The starting design is a 66-residue minibinder that rests its second and third helices against NrdH-redoxin, a small redox protein from Actinomycetes. All structures and binding outcomes described here come from computer prediction, and none has been measured in an experiment.

Target: MAGCAPRRSVTLIGREGCHLCGPARQIVSEVTAEFGLGFDYLSLDDRPDLEARYRDLIPVVLIDGHMHQYWRIDRQRLAGVLRPTTAAQENAVLNLGRSRRRH

Starting design: SERERREGERLFRRALREFLRDLAALKPGESYNELGAKEQAKVPAGFQPRLQRRMAEAIRARRAAQ

On binder helix 2, Asn33, Glu34 and Ala37 gather around the target's Leu20, while Ala37, Gln40 and Ala41 lie against its Arg72. Asn33 and Gln40 also hydrogen bond to the target backbone, at Ile58 and Arg72 respectively, and Tyr32 touches the target's Asp56. On helix 3, Gln52, Met55, Ala56 and Ile59 cover the target's Tyr70 and Trp71. They are flanked by Pro49, against the target's Arg77, and Arg63, in a salt bridge with its Asp56.

Each mutant is made from the parent, meaning the best design so far, and is compared with it.

The first mutant is E34N, and its modelled interaction is much weaker. In the parent, Glu34 leans on the target's Leu20. Asparagine is shorter and uncharged, so either reach or charge could matter, but the mutant cannot be placed reliably enough to tell.

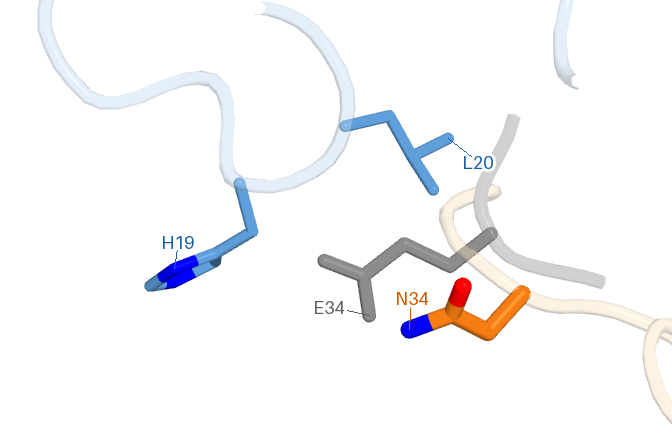
E34N laid onto the parent's pose near target His19 and Leu20, with the old side chain in gray, the new one in orange and target residues in blue. Here and below, any dashes link polar atoms that lie close in one sampled model; only those that persist from model to model count as bonds in the text.

With A56V, predicted affinity falls sharply. Ala56 on helix 3 touches only the target's Tyr70, whereas valine also reaches its Leu57 and Trp71. More contact need not mean a better fit. The branched side chain may nudge the helix out of place, and the binder's Arg60 now sits near the target's Arg53, a like charge.

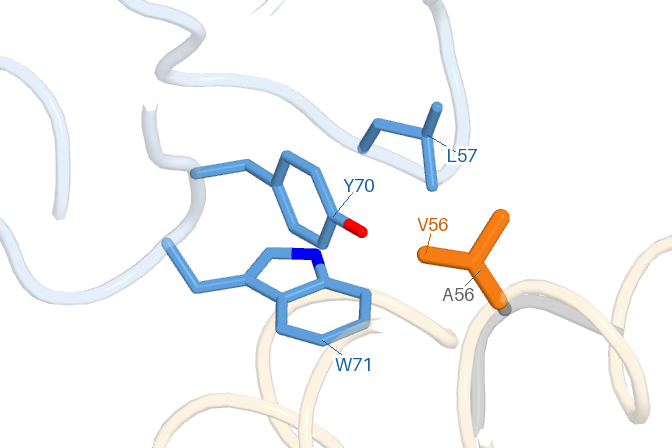
A56V with target Leu57, Tyr70 and Trp71.

The pair N33H/Q40D is predicted to be very damaging. It replaces both helix 2 amides that hydrogen bond to the target backbone, one with a ring and the other with a shorter acid that cannot donate a hydrogen bond. No dependable pose emerges, and the two effects cannot be separated.

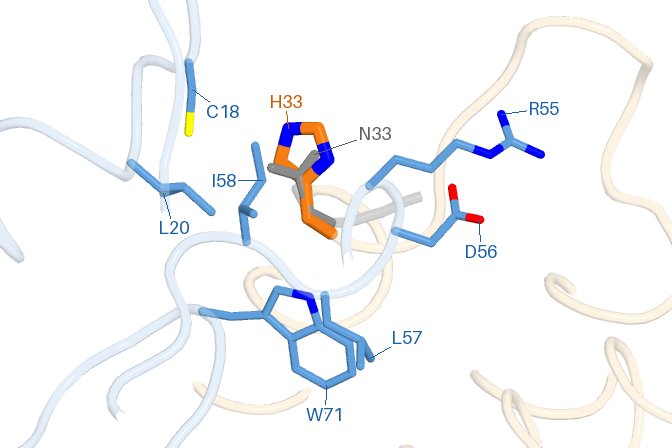
N33H with surrounding target residues, including Leu20, Ile58 and Trp71.

For A37H/R63E, predicted binding is greatly reduced. Histidine must fit where a methyl group sat between the target's Leu20 and Arg72, and glutamate brings a negative charge where arginine paired with the target's Asp56. Crowding and repulsion are both plausible, though the model finds no clear placement.

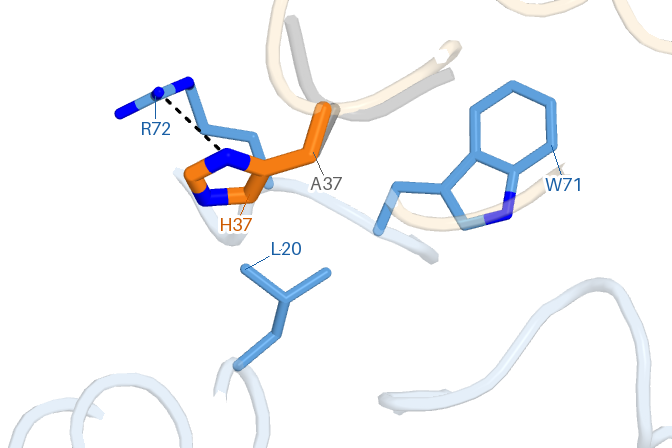
A37H with target Leu20, Trp71 and Arg72.

Q52W/M55F makes the modelled interaction far weaker. In the parent, Gln52 hydrogen bonds to the target's Tyr70 through both side chain and backbone, and joins Met55 against its Trp71. Two rigid aromatic groups may fit this patch less well than the flexible originals, but the pose is too uncertain to show it.

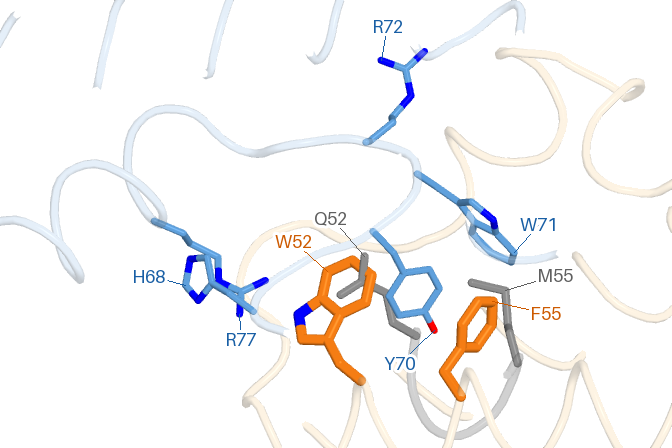
Q52W/M55F with target residues including Tyr70, Trp71 and Arg72.

G36F brings a steep drop in predicted affinity. Gly36 on helix 2 only grazes the target's Trp71, which might suggest a gap to fill. The mutant has no reliable pose, however, so the lack of a side chain may be what lets the helix approach so closely.

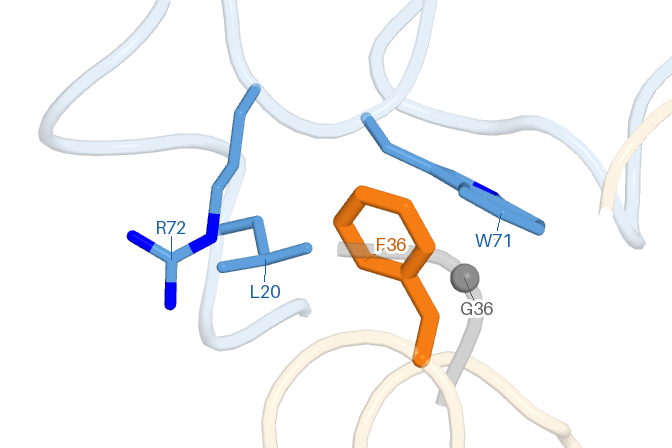
G36F with target Leu20, Trp71 and Arg72.

Predicted binding is much reduced by R63H. Histidine still hydrogen bonds to the target's Asp56, and it removes a positive charge from beside the target's Arg55. But the salt bridge is gone, and the target's Trp71 exchanges its contact with Gln52 for ones with Asn33 and Gln40. A hydrogen bond seems a poor substitute for the charge pair.

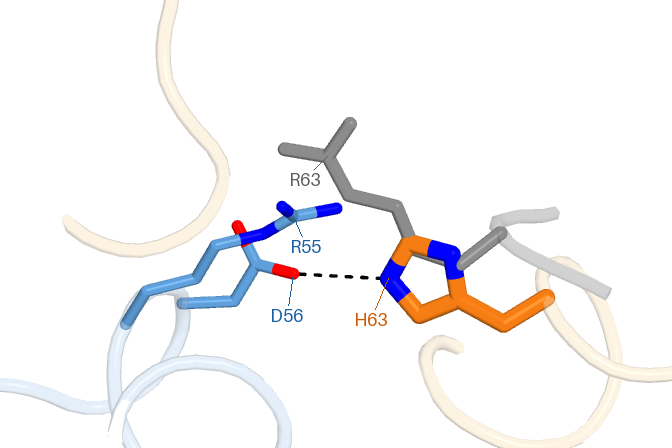
R63H with target Arg55 and Asp56.

R63A is also predicted to be highly damaging. Alanine makes no lasting contact with the target, and Gln52 again loses the target's Trp71. The two single changes at position 63 suggest that the salt bridge is worth more than any repulsion from the target's Arg55 costs.

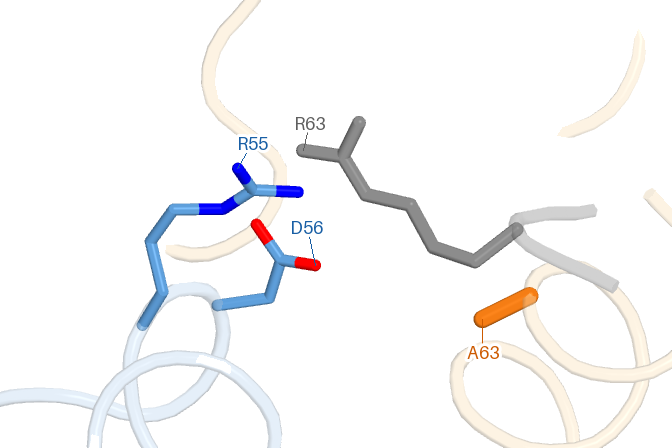
R63A with target Arg55 and Asp56.

Under N33Q the modelled interaction gets much weaker, and the binder has no convincing placement. Glutamine keeps the amide but carries it one carbon farther out. The hydrogen bond from Asn33 to the backbone of the target's Ile58 probably needs an exact distance, since a backbone has little freedom to adjust.

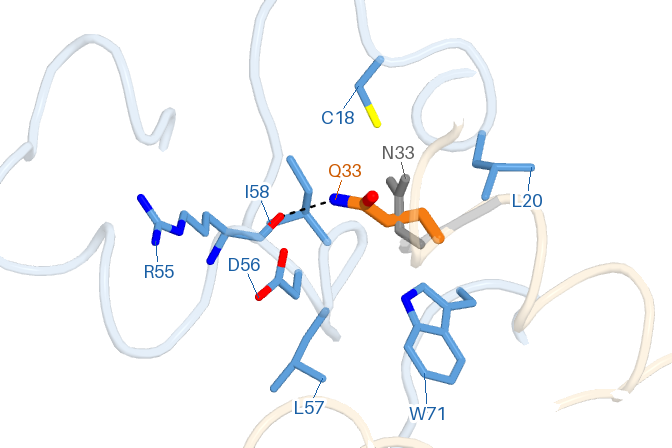
N33Q with target residues including Leu20, Asp56 and Ile58.

G36R/Q52H sends predicted affinity far below the parent's. A long, charged side chain replaces the glycine next to the target's Trp71, and a ring replaces the amide that bonds to the backbone of its Tyr70. Either could be responsible, and the pose is too doubtful to help.

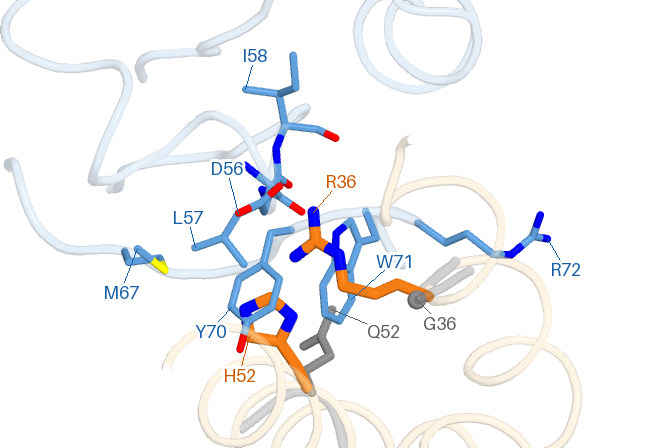
G36R/Q52H laid onto the parent's pose, with target residues including Tyr70, Trp71 and Arg72.

I59V greatly reduces predicted binding. Ile59 on helix 3 spans the target's Asp56 and Trp71, but valine, one carbon smaller, reaches only Asp56. Other contacts shift too: Gln52 loses the target's Trp71 and one hydrogen bond to its Tyr70, while Gln40 picks up both residues. That one carbon appears to help seat the binder on the tryptophan ring.

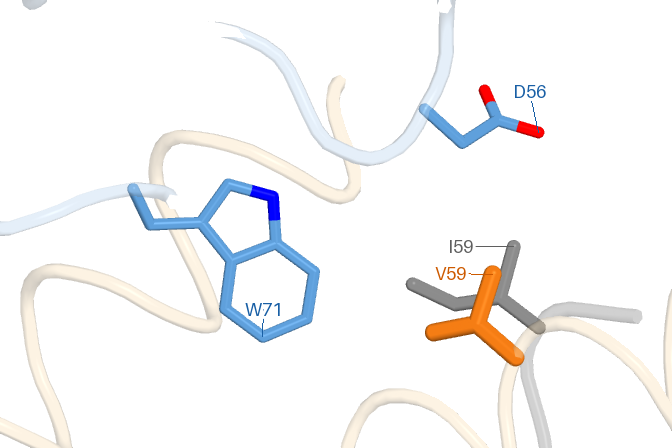
I59V with target Asp56 and Trp71.

With Q40N/Q48D, the modelled interaction weakens markedly. Gln40 lies along the target's Arg72 and hydrogen bonds to its backbone, whereas the shorter asparagine merely brushes it. Position 48 goes from no consistent contact to a faint one with the target's Arg77. Lost reach at position 40 is the likelier cause, though neither change is tested alone.

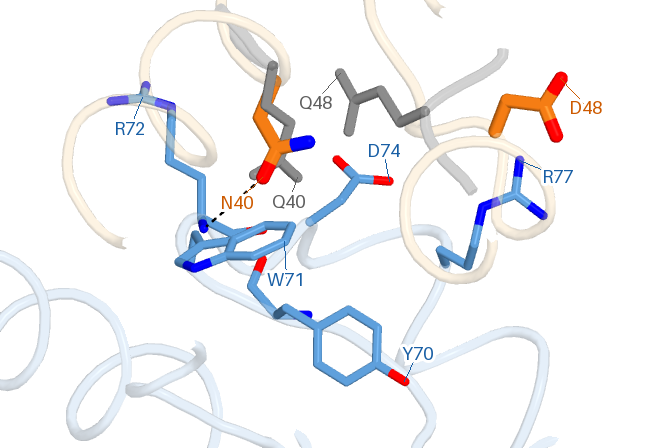
Q40N/Q48D with target residues including Arg72, Asp74 and Arg77.

P49Y/Q52L is predicted to do heavy damage. Tyrosine puts a large ring where proline met the target's Arg77. Leucine is close to glutamine in size but has no amide to bond with the backbone of the target's Tyr70. Without a trustworthy pose, the loss cannot be assigned to either.

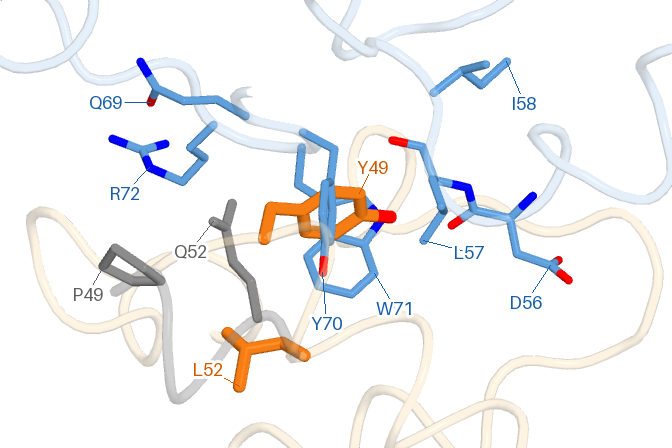
P49Y/Q52L laid onto the parent's pose, with target residues including Tyr70, Trp71 and Arg72.

Predicted affinity falls a long way with E34A. Alanine does not keep the glutamate's contact with the target's Leu20, and neighboring Asn33 also leaves Leu20, gaining contacts with the target's Asp56 and Trp71. Taken with E34N, this suggests that the length or charge of glutamate helps position this end of helix 2.

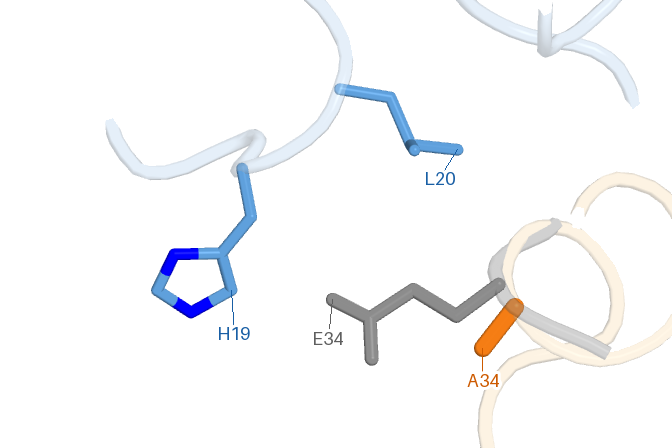
E34A with target His19 and Leu20.

For A37I/Q40W, the modelled interaction is far weaker, with no settled pose. Both changes add bulk against the target's Arg72, and tryptophan also removes the amide that bonded to its backbone. This stretch of helix may lie too close to the target to take larger groups.

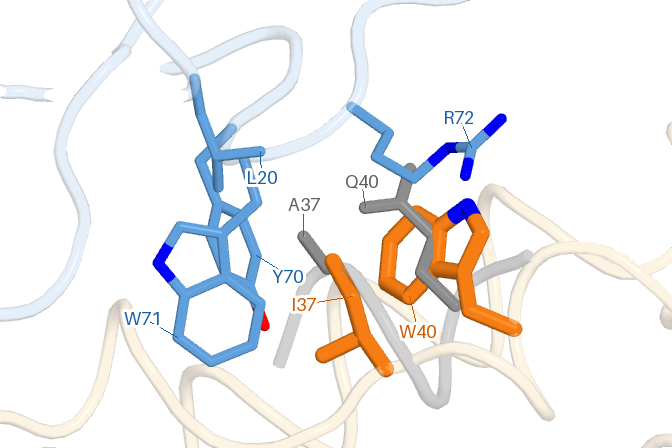
A37I/Q40W with target Leu20, Tyr70, Trp71 and Arg72.

L26M/R53M is predicted to be advantageous, and this mutant becomes the parent. Position 26, in a binder loop, makes no regular target contact before or after, and position 53 on helix 3 only skims the target's Tyr70 in both. Elsewhere, the backbone of Ala37 gains a hydrogen bond to the target's Arg72, Arg63 settles against its Arg55, and Ala56 loses contact with its Tyr70. The benefit may come from a subtle reseating of the helices, and neither change can be credited alone.

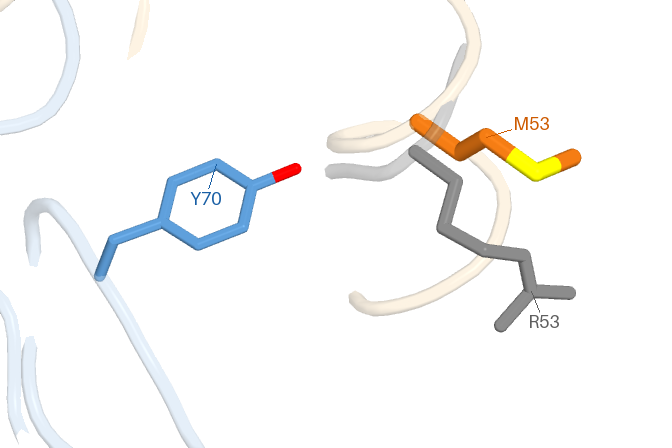
R53M with target Tyr70.

Adding E39Y makes the modelled interaction stronger, so it is carried forward with L26M/R53M. Neither glutamate nor tyrosine at this helix 2 position holds a contact with the target, and Glu34 stops resting on the target's Leu20. The contacts do not explain the gain, which might reflect the binder's own packing or the removal of a charge.

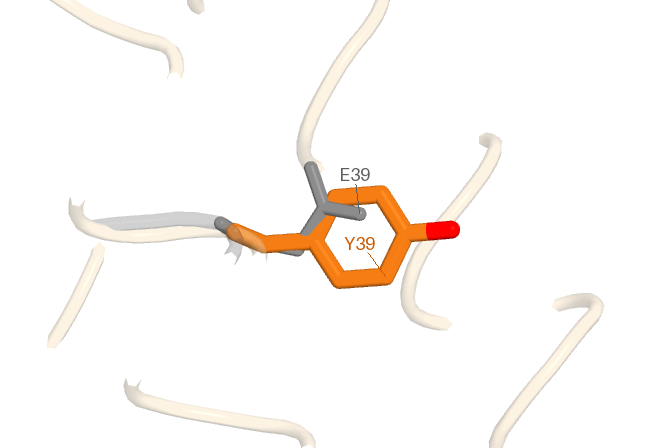
E39Y, with no target residue close enough to be drawn.

On this parent, Q52W alone greatly reduces predicted binding. Trp52 keeps the hydrogen bond from its own backbone to the target's Tyr70 and reaches the target's Arg77. It gives up the side-chain hydrogen bond and the contact with the target's Trp71, while Ala37 loses its bond to the target's Arg72. The large ring apparently cannot replace an amide that both bonds and packs.

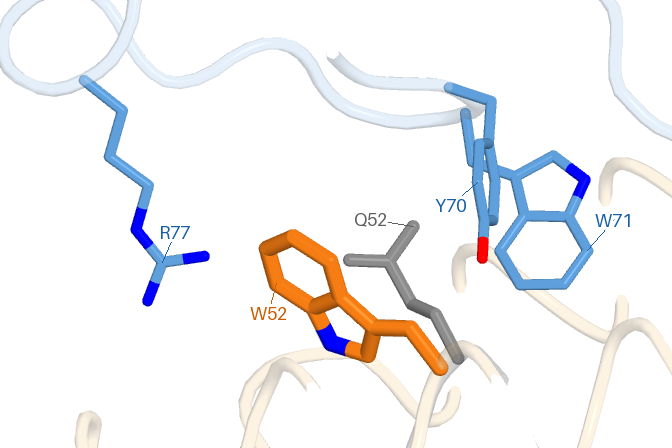
Q52W with target Tyr70, Trp71 and Arg77.

N33D lowers predicted affinity sharply. Aspartate has nearly the shape of asparagine, yet it loses the hydrogen bond to the backbone of the target's Ile58 and the packing on its Leu20 and Ile58, touching its Trp71 instead. A carboxylate cannot donate a hydrogen bond, and the target's nearby Asp56 may repel it. Together with N33Q, this suggests that position 33 needs both the amide and its short reach.

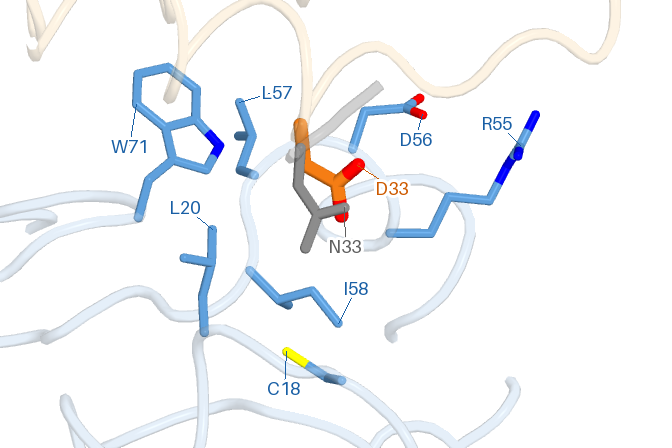
N33D with target residues including Leu20, Asp56, Ile58 and Trp71.

The best design overall is L26M/E39Y/R53M, whose predicted binding is far better than that of the starting design. Its interface is modelled with confidence and retains the original contact side chains, with Glu34 now hydrogen bonding to the target's His19.

Final design: SERERREGERLFRRALREFLRDLAAMKPGESYNELGAKYQAKVPAGFQPRLQMRMAEAIRARRAAQ

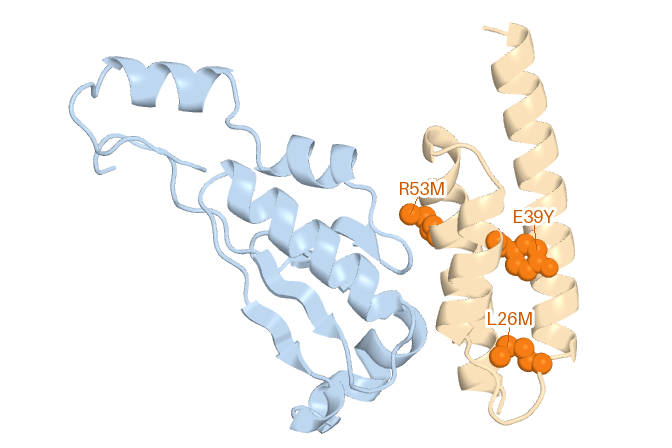
The final complex, with the target in pale blue, the binder in pale orange and the side chains that differ from the start as orange spheres.

Against this target, the predictions favor a binder that meets exposed backbone with amides of the proper length. These are asparagine at binder position 33 for the target's Ile58, glutamine at 52 for its Tyr70 and, on less direct evidence, glutamine at 40 for its Arg72. Around the target's Trp71, they favor isoleucine at 59 and retain methionine at 55, although the latter was changed only in a pair. Arginine at 63 suits the target's Asp56, and glutamate at 34 suits the edge formed by its His19 and Leu20.

The predictions also favor small residues where the helices come close to the target: glycine at 36, alanine at 56 and probably alanine at 37. They argue against adding bulk there, shortening the side chains at 34, 59 or 63, or exchanging the backbone-bonding amides for rings or acids. The predicted gains come from positions with little or no target contact, so the favored approach is to preserve the central contacts and vary the residues around them.